The target is a 4Fe-4S domain-containing protein from Bacillota.

Target sequence: MYLDHIAIVFMEPCTTGHGRIKIRAQLARNIDDLLPYLNAVIKTANYNPKAPSFSYKTGNHIITVQGDTLSATQMENESDAYEFLEQFQIIVNDTADNKAHITPLNKQRERLKPFELYRYLPKTNCKSCGEATCMAFATKLVDGSQKLDRCTLLKEQENSLNYQHLAFILKESGYDLH

Starting binder sequence: SNEENLHGMFQRLVGYLREDLRAGKWGDDPEIRRAFEAFERAAFAEDYDLDEAARRHREVRKAIRRFRARN

A model of the two together, with the target as the first chain:
Amino acid sequence: MYLDHIAIVFMEPCTTGHGRIKIRAQLARNIDDLLPYLNAVIKTANYNPKAPSFSYKTGNHIITVQGDTLSATQMENESDAYEFLEQFQIIVNDTADNKAHITPLNKQRERLKPFELYRYLPKTNCKSCGEATCMAFATKLVDGSQKLDRCTLLKEQENSLNYQHLAFILKESGYDLH
Amino acid sequence: SNEENLHGMFQRLVGYLREDLRAGKWGDDPEIRRAFEAFERAAFAEDYDLDEAARRHREVRKAIRRFRARN
Repeated sequence: MYLDHIAIVFMEPCTTGHGRIKIRAQLARNIDDLLPYLNAVIKTANYNPKAPSFSYKTGNHIITVQGDTLSATQMENESDAYEFLEQFQIIVNDTADNKAHITPLNKQRERLKPFELYRYLPKTNCKSCGEATCMAFATKLVDGSQKLDRCTLLKEQENSLNYQHLAFILKESGYDLH
Repeated sequence: SNEENLHGMFQRLVGYLREDLRAGKWGDDPEIRRAFEAFERAAFAEDYDLDEAARRHREVRKAIRRFRARN
């Protein structure tokens, strides 16, 4: 097994009464040699090959890895934190096991710009998605706090081509549509 | 201190696991129950040792992982 275990070695409970925590975990090994492969399979990853360091967003959490150290914030509690660590360990071990079939991406991904999405949005500012404007919606699509399928106008047949362009751009950049 | 934070973390993890066991999350899997009992003893021992609590917690996680692979 490439990564045998992960252990939380530091935690700081939130003092605001919200109950959230931040953690630092130690990996059983350094995983720098796998980072280009993880970067290839996790489309939303932010990989810095010079550090090296690797981060990605999953759900509401941002996970940062450097060497044999993992940091994460905004964990609901310690049980939630260990469930995320379990998922991370699975991703790492699956990537390592499938390494021969992965073309590594040993460079930082270019970040998607909100305007590249906005040009295909309806621009009606109808607020059905819960955002004040279509530009605000595009910005949140990029940061991952919104999903394309929340725009109800794009489900209409007249917007079918624009939806296909948006879906292609987002999928190529590693985003979930719903 | 960080050691006090981790001790509290392990004791809270025991609580979460106890609730999951009571709810039947993993049925009555004997490996999980044995691993949990050892972890509970380590987390609440008078002679508490951080490394021992961490080892016992890791065994609980392994037992759950093996259960998930079977079910």

Every structure and binding outcome described here is computed, and none comes from a measurement.

What happens when H57→V is made in helix 3 of the starting binder, which serves as the first template?

Prediction: Binding is expected to diminish sharply. The histidine rests against the target's Y82, whereas the shorter valine hardly reaches it. Binder M9 gains a contact with target M11, but this apparently cannot compensate. The template stays unchanged.

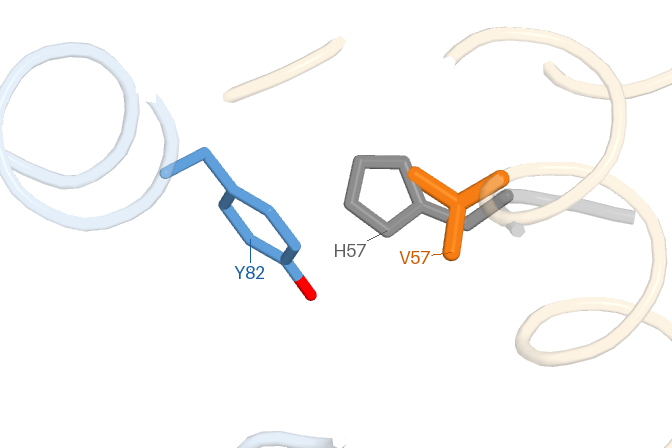
H57→V beside target Y82, with the old side chain in gray, the new one in orange and target residues in blue. Dashes in these pictures mark polar contacts in a single prediction; the text follows the consensus of the predictions, so the two can differ.

How does the binder respond to L6→Q in helix 1?

Prediction: The variant is a far poorer predicted binder and is dropped. Leucine lies against V9 on a target strand, and with glutamine the binder can no longer be placed reliably. A polar amide is probably a poor partner for this hydrophobic surface.

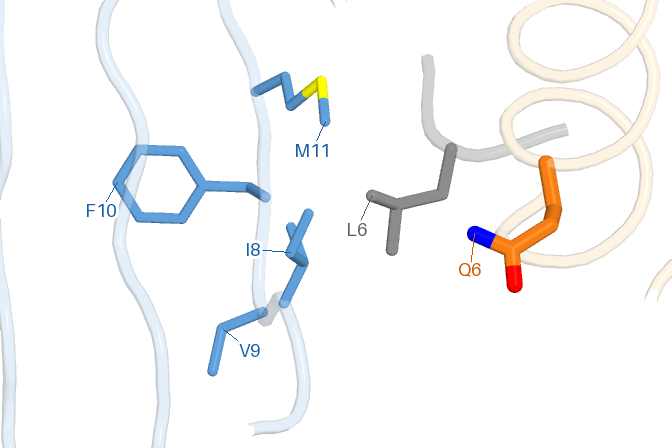
L6→Q with target residues I8, V9, F10 and M11.

What does R58→W do in helix 3?

Prediction: This mutation is predicted to boost binding, and the variant becomes the template. Both arginine and tryptophan lean on H5 in a target loop, so the benefit may come from offering the histidine a neutral neighbor. Binder M9 also picks up target M11, although it did so with H57→V too, so that contact alone is no guarantee of improvement.

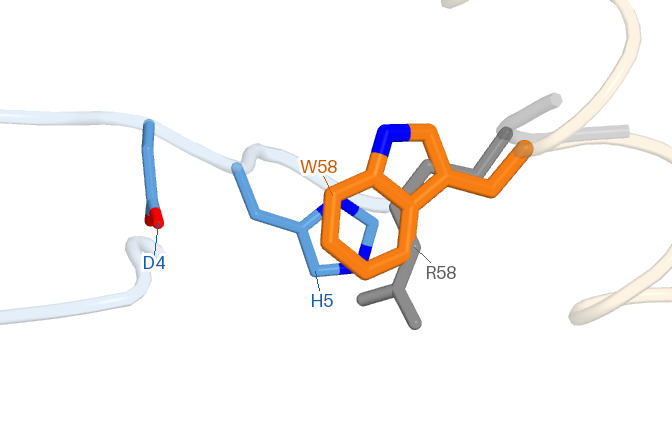
R58→W near target D4 and H5.

What if the same position changes again, with W58→N?

Prediction: Asparagine makes a better predicted binder than tryptophan. It keeps the contact with target H5 and adds a hydrogen bond to it, which plausibly explains the gain. Bulk therefore seems unnecessary here, and both improvements fit a preference for an uncharged side chain. N58 is carried forward in the template.

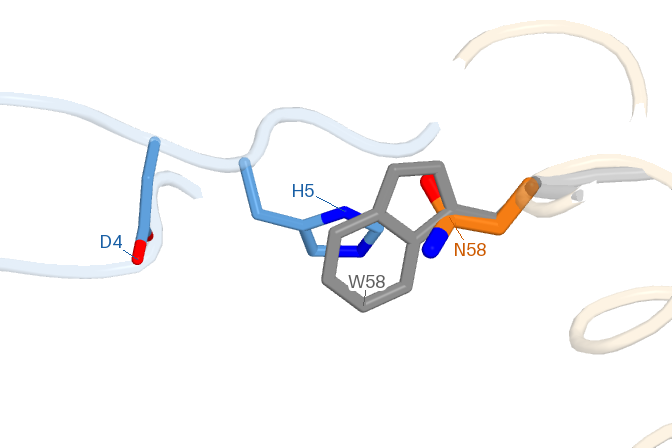
W58→N near target D4 and H5.

How does the template fare with F10→L in helix 1?

Prediction: Modelled binding falls steeply, so the binder keeps F10. Neither side chain makes lasting contact with the target, yet binder N2 loses a hydrogen bond to the backbone of target M11. The phenylalanine may help hold helix 1 in position, though the contacts do not establish this.

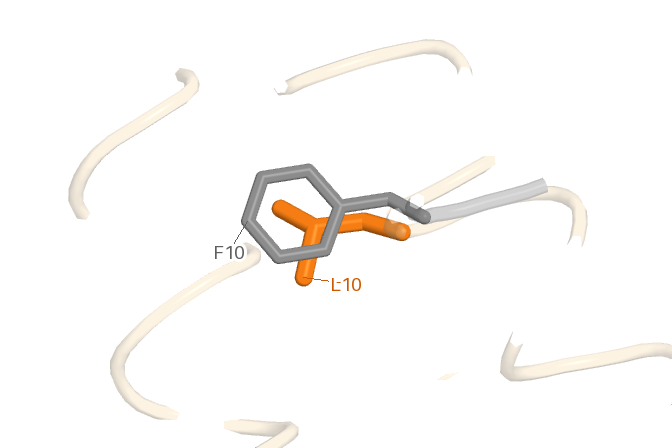
F10→L, with no target residue near enough to be drawn.

What follows from K62→L in helix 3?

Prediction: The result is a much poorer predicted binder, and K62 stays. Neither lysine nor leucine touches the target consistently, so the contacts leave this loss unexplained.

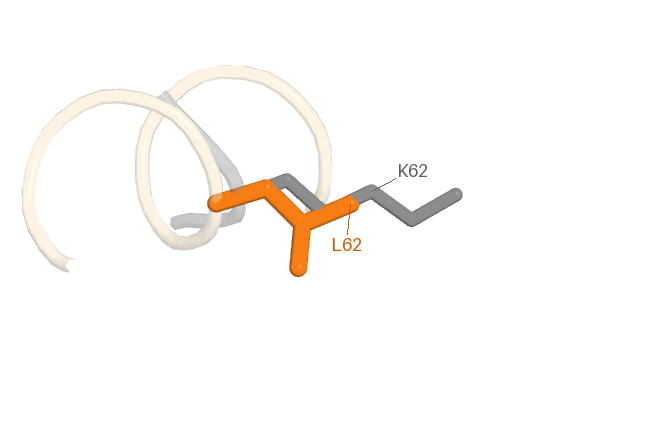
K62→L, with no target residue within drawing range.

What is the effect of lengthening an amide side chain in helix 1, with N5→Q?

Prediction: The mutation is predicted to diminish binding greatly and is discarded. Asparagine sits against target M11 and hydrogen-bonds to its backbone, while glutamine only grazes that residue. Hydrogen bonds depend on distance and angle, and the extra methylene probably carries the amide out of position.

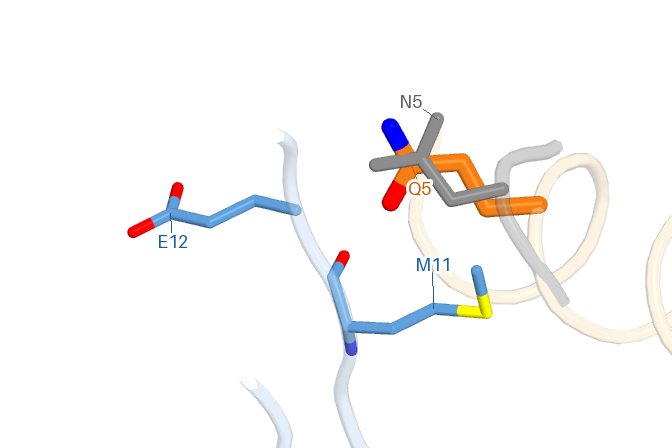
N5→Q beside target M11 and E12.

How does R12→A, also in helix 1, affect the design?

Prediction: Expected binding drops a long way, and the template retains R12. Arginine lies along the target's E78 and forms a salt bridge with it. Alanine has neither the reach nor the charge to do this, and the variant has no dependable placement on the target.

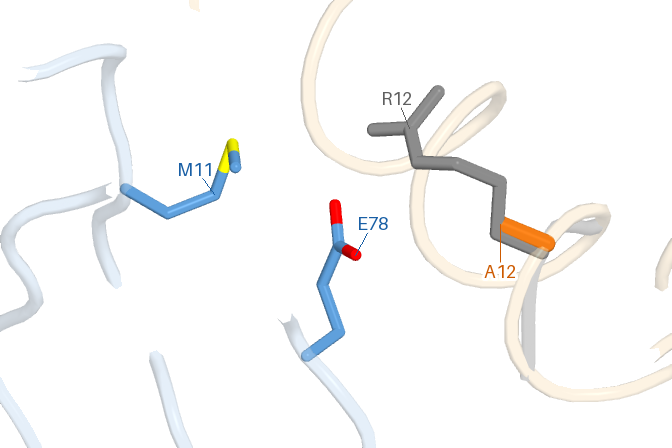
R12→A with target M11 and E78, the variant overlaid on the earlier design's pose.

What comes of R61→N in helix 3?

Prediction: This trial gives a far poorer predicted binder, whose position on the target is uncertain. In the template, R61 hydrogen-bonds to the backbone of target I6, rests on Y82 and forms a salt bridge with E86. Asparagine can donate hydrogen bonds, but is probably too short to link these partners and has no charge to offer the glutamate. R61 stays.

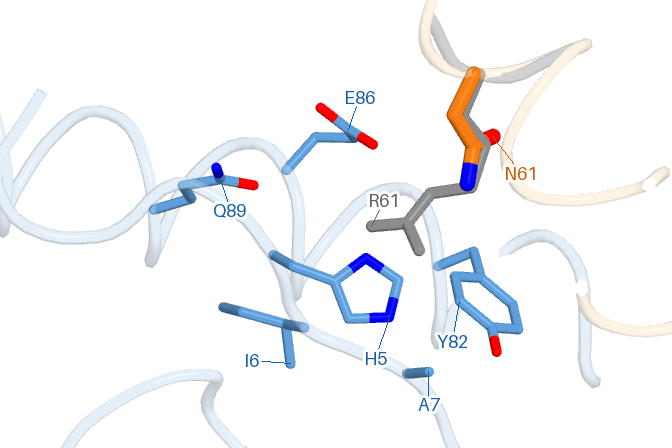
R61→N with target H5, I6, A7, Y82, E86 and Q89, the variant overlaid on the earlier design's pose.

What about a long, nonpolar side chain there, with R61→M?

Prediction: Binding is again predicted to diminish severely, leaving the template as it is. Methionine could in principle lie against target Y82, but it cannot replace arginine's polar bonds to I6 and E86. No reliable arrangement of the complex emerges, which suggests that length alone is insufficient.

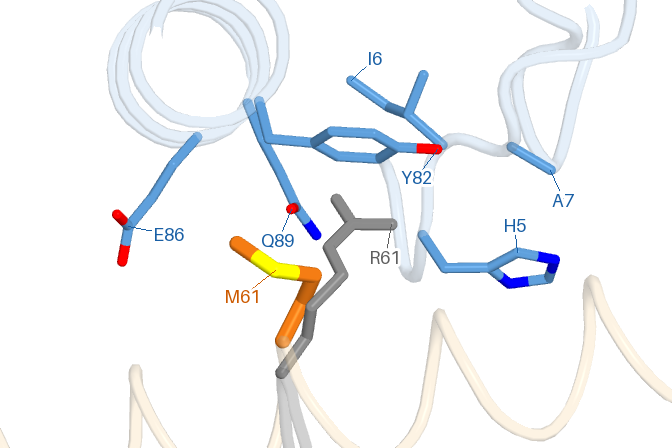
R61→M among target H5, I6, A7, Y82, E86 and Q89.

Back in helix 1, what does R12→Q do?

Prediction: Glutamine makes a much poorer predicted binder and is not kept. It has more reach than alanine and can form hydrogen bonds, but it cannot reproduce the salt bridge to target E78, and the binder's placement is again doubtful. Together, the variants at this position point to a need for positive charge, perhaps combined with arginine's length.

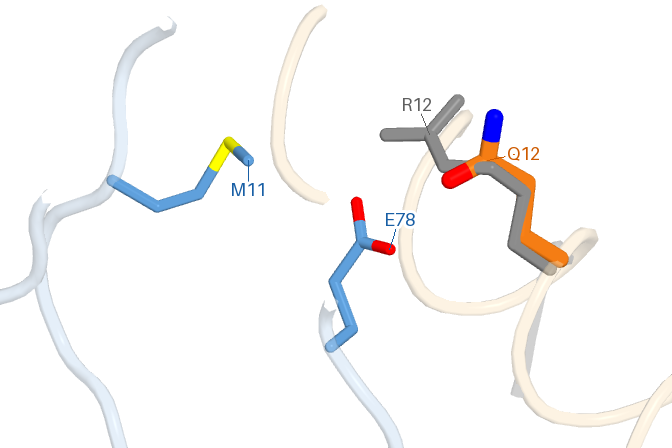
R12→Q with target M11 and E78, the variant overlaid on the earlier design's pose.

How does reversing a charge with R61→E turn out?

Prediction: Computed binding suffers heavily, with no trustworthy model of the complex, so R61 remains. Glutamate would put a negative charge near target E86 and cannot donate arginine's hydrogen bond to the I6 backbone. Since the neutral replacements also fare badly, losing arginine's interactions may be enough to explain the result without invoking repulsion.

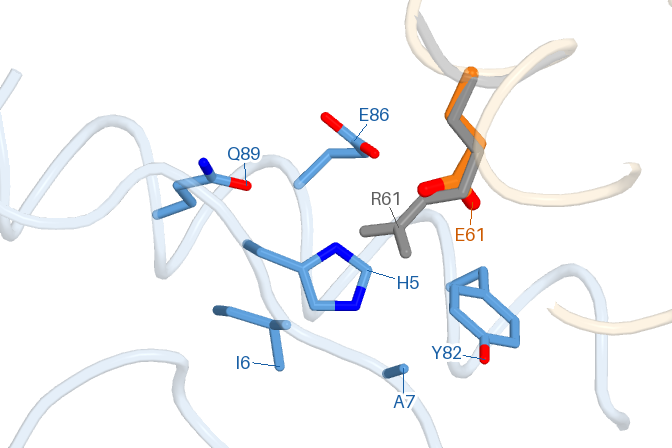
R61→E with target H5, I6, A7, Y82, E86 and Q89, the variant overlaid on the earlier design's pose.

What happens when one ring replaces another in helix 1, with Y16→H?

Prediction: The swap is predicted to diminish binding substantially and is set aside. Tyrosine covers target N77 and S79, where a loop meets a helix. With histidine the binder's position becomes unclear, possibly because the smaller, more polar ring cannot cover the same surface.

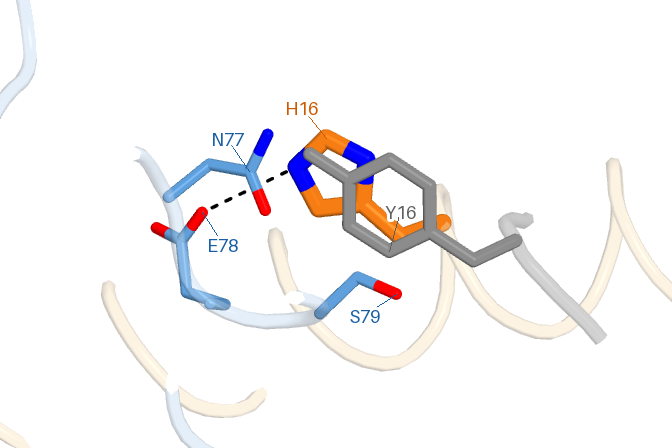
Y16→H beside target N77, E78 and S79.

And how does Y16→L compare with the template?

Prediction: It too is a far poorer predicted binder, so Y16 stays. Leucine is hydrophobic, but it is shorter than tyrosine and lacks a flat face to lay over target N77 and S79. The complex cannot be modelled with confidence. Both replacements suggest that tyrosine's size and shape matter, although neither isolates the role of its hydroxyl.

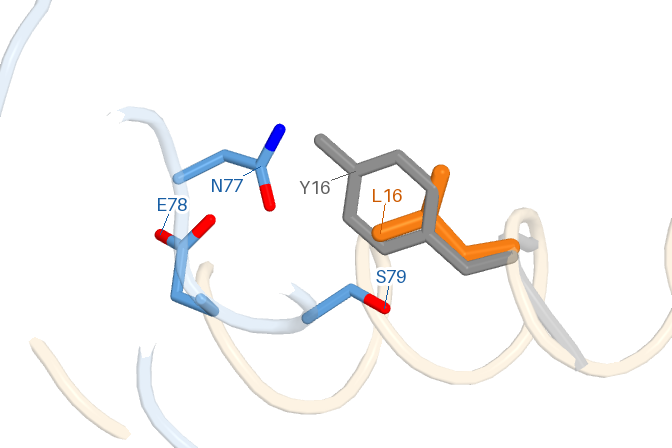
Y16→L with target N77, E78 and S79, the variant overlaid on the earlier design's pose.

What does a larger hydrophobic side chain do in helix 1, with L13→F?

Prediction: Modelled binding weakens dramatically, and the template keeps L13. Leucine nestles against E78, S79 and Y82 on the target's helix, whereas the phenylalanine variant finds no convincing placement. The rigid ring probably crowds a space that leucine already fills well.

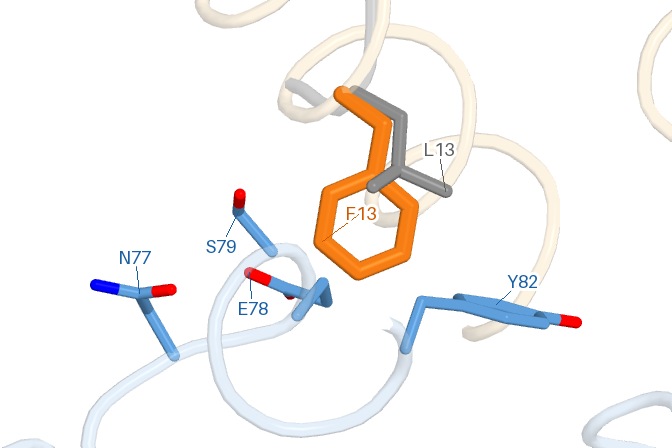
L13→F with target N77, E78, S79 and Y82, the variant overlaid on the earlier design's pose.

The best design overall differs from the start only by R58→N, reached by way of tryptophan. It is a far better predicted binder than the starting design, and its interface is modelled with confidence.

Final binder sequence: SNEENLHGMFQRLVGYLREDLRAGKWGDDPEIRRAFEAFERAAFAEDYDLDEAARRHNEVRKAIRRFRARN

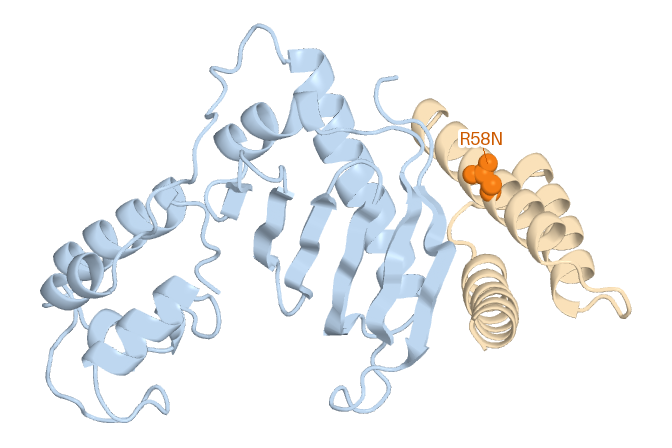
The whole final complex, with the target in pale blue, the binder in pale orange and the side chain that differs from the start as orange spheres.

Against this target, the predictions favor a binder that engages both the strand from I6 to E12 and the helix bearing E78, Y82 and E86. Along the strand, they favor a short amide at binder position 5 to bond with the M11 backbone and a hydrophobic leucine at 6 against V9. Along the helix, they favor leucine at 13, tyrosine at 16 and histidine at 57 for close packing, with arginines at 12 and 61 to pair with E78 and E86. Beside target H5, the preferred residue at binder position 58 is a neutral, hydrogen-bonding asparagine. Binder N2, M9 and R65 also contribute contacts, but no trial tests them.

The predictions argue against replacing R12 or R61 with neutral side chains, making position 61 acidic, making position 6 polar, lengthening N5, enlarging L13, or shrinking Y16 or H57. They also favor keeping binder F10 and K62 over leucine, even though neither makes steady contact with the target.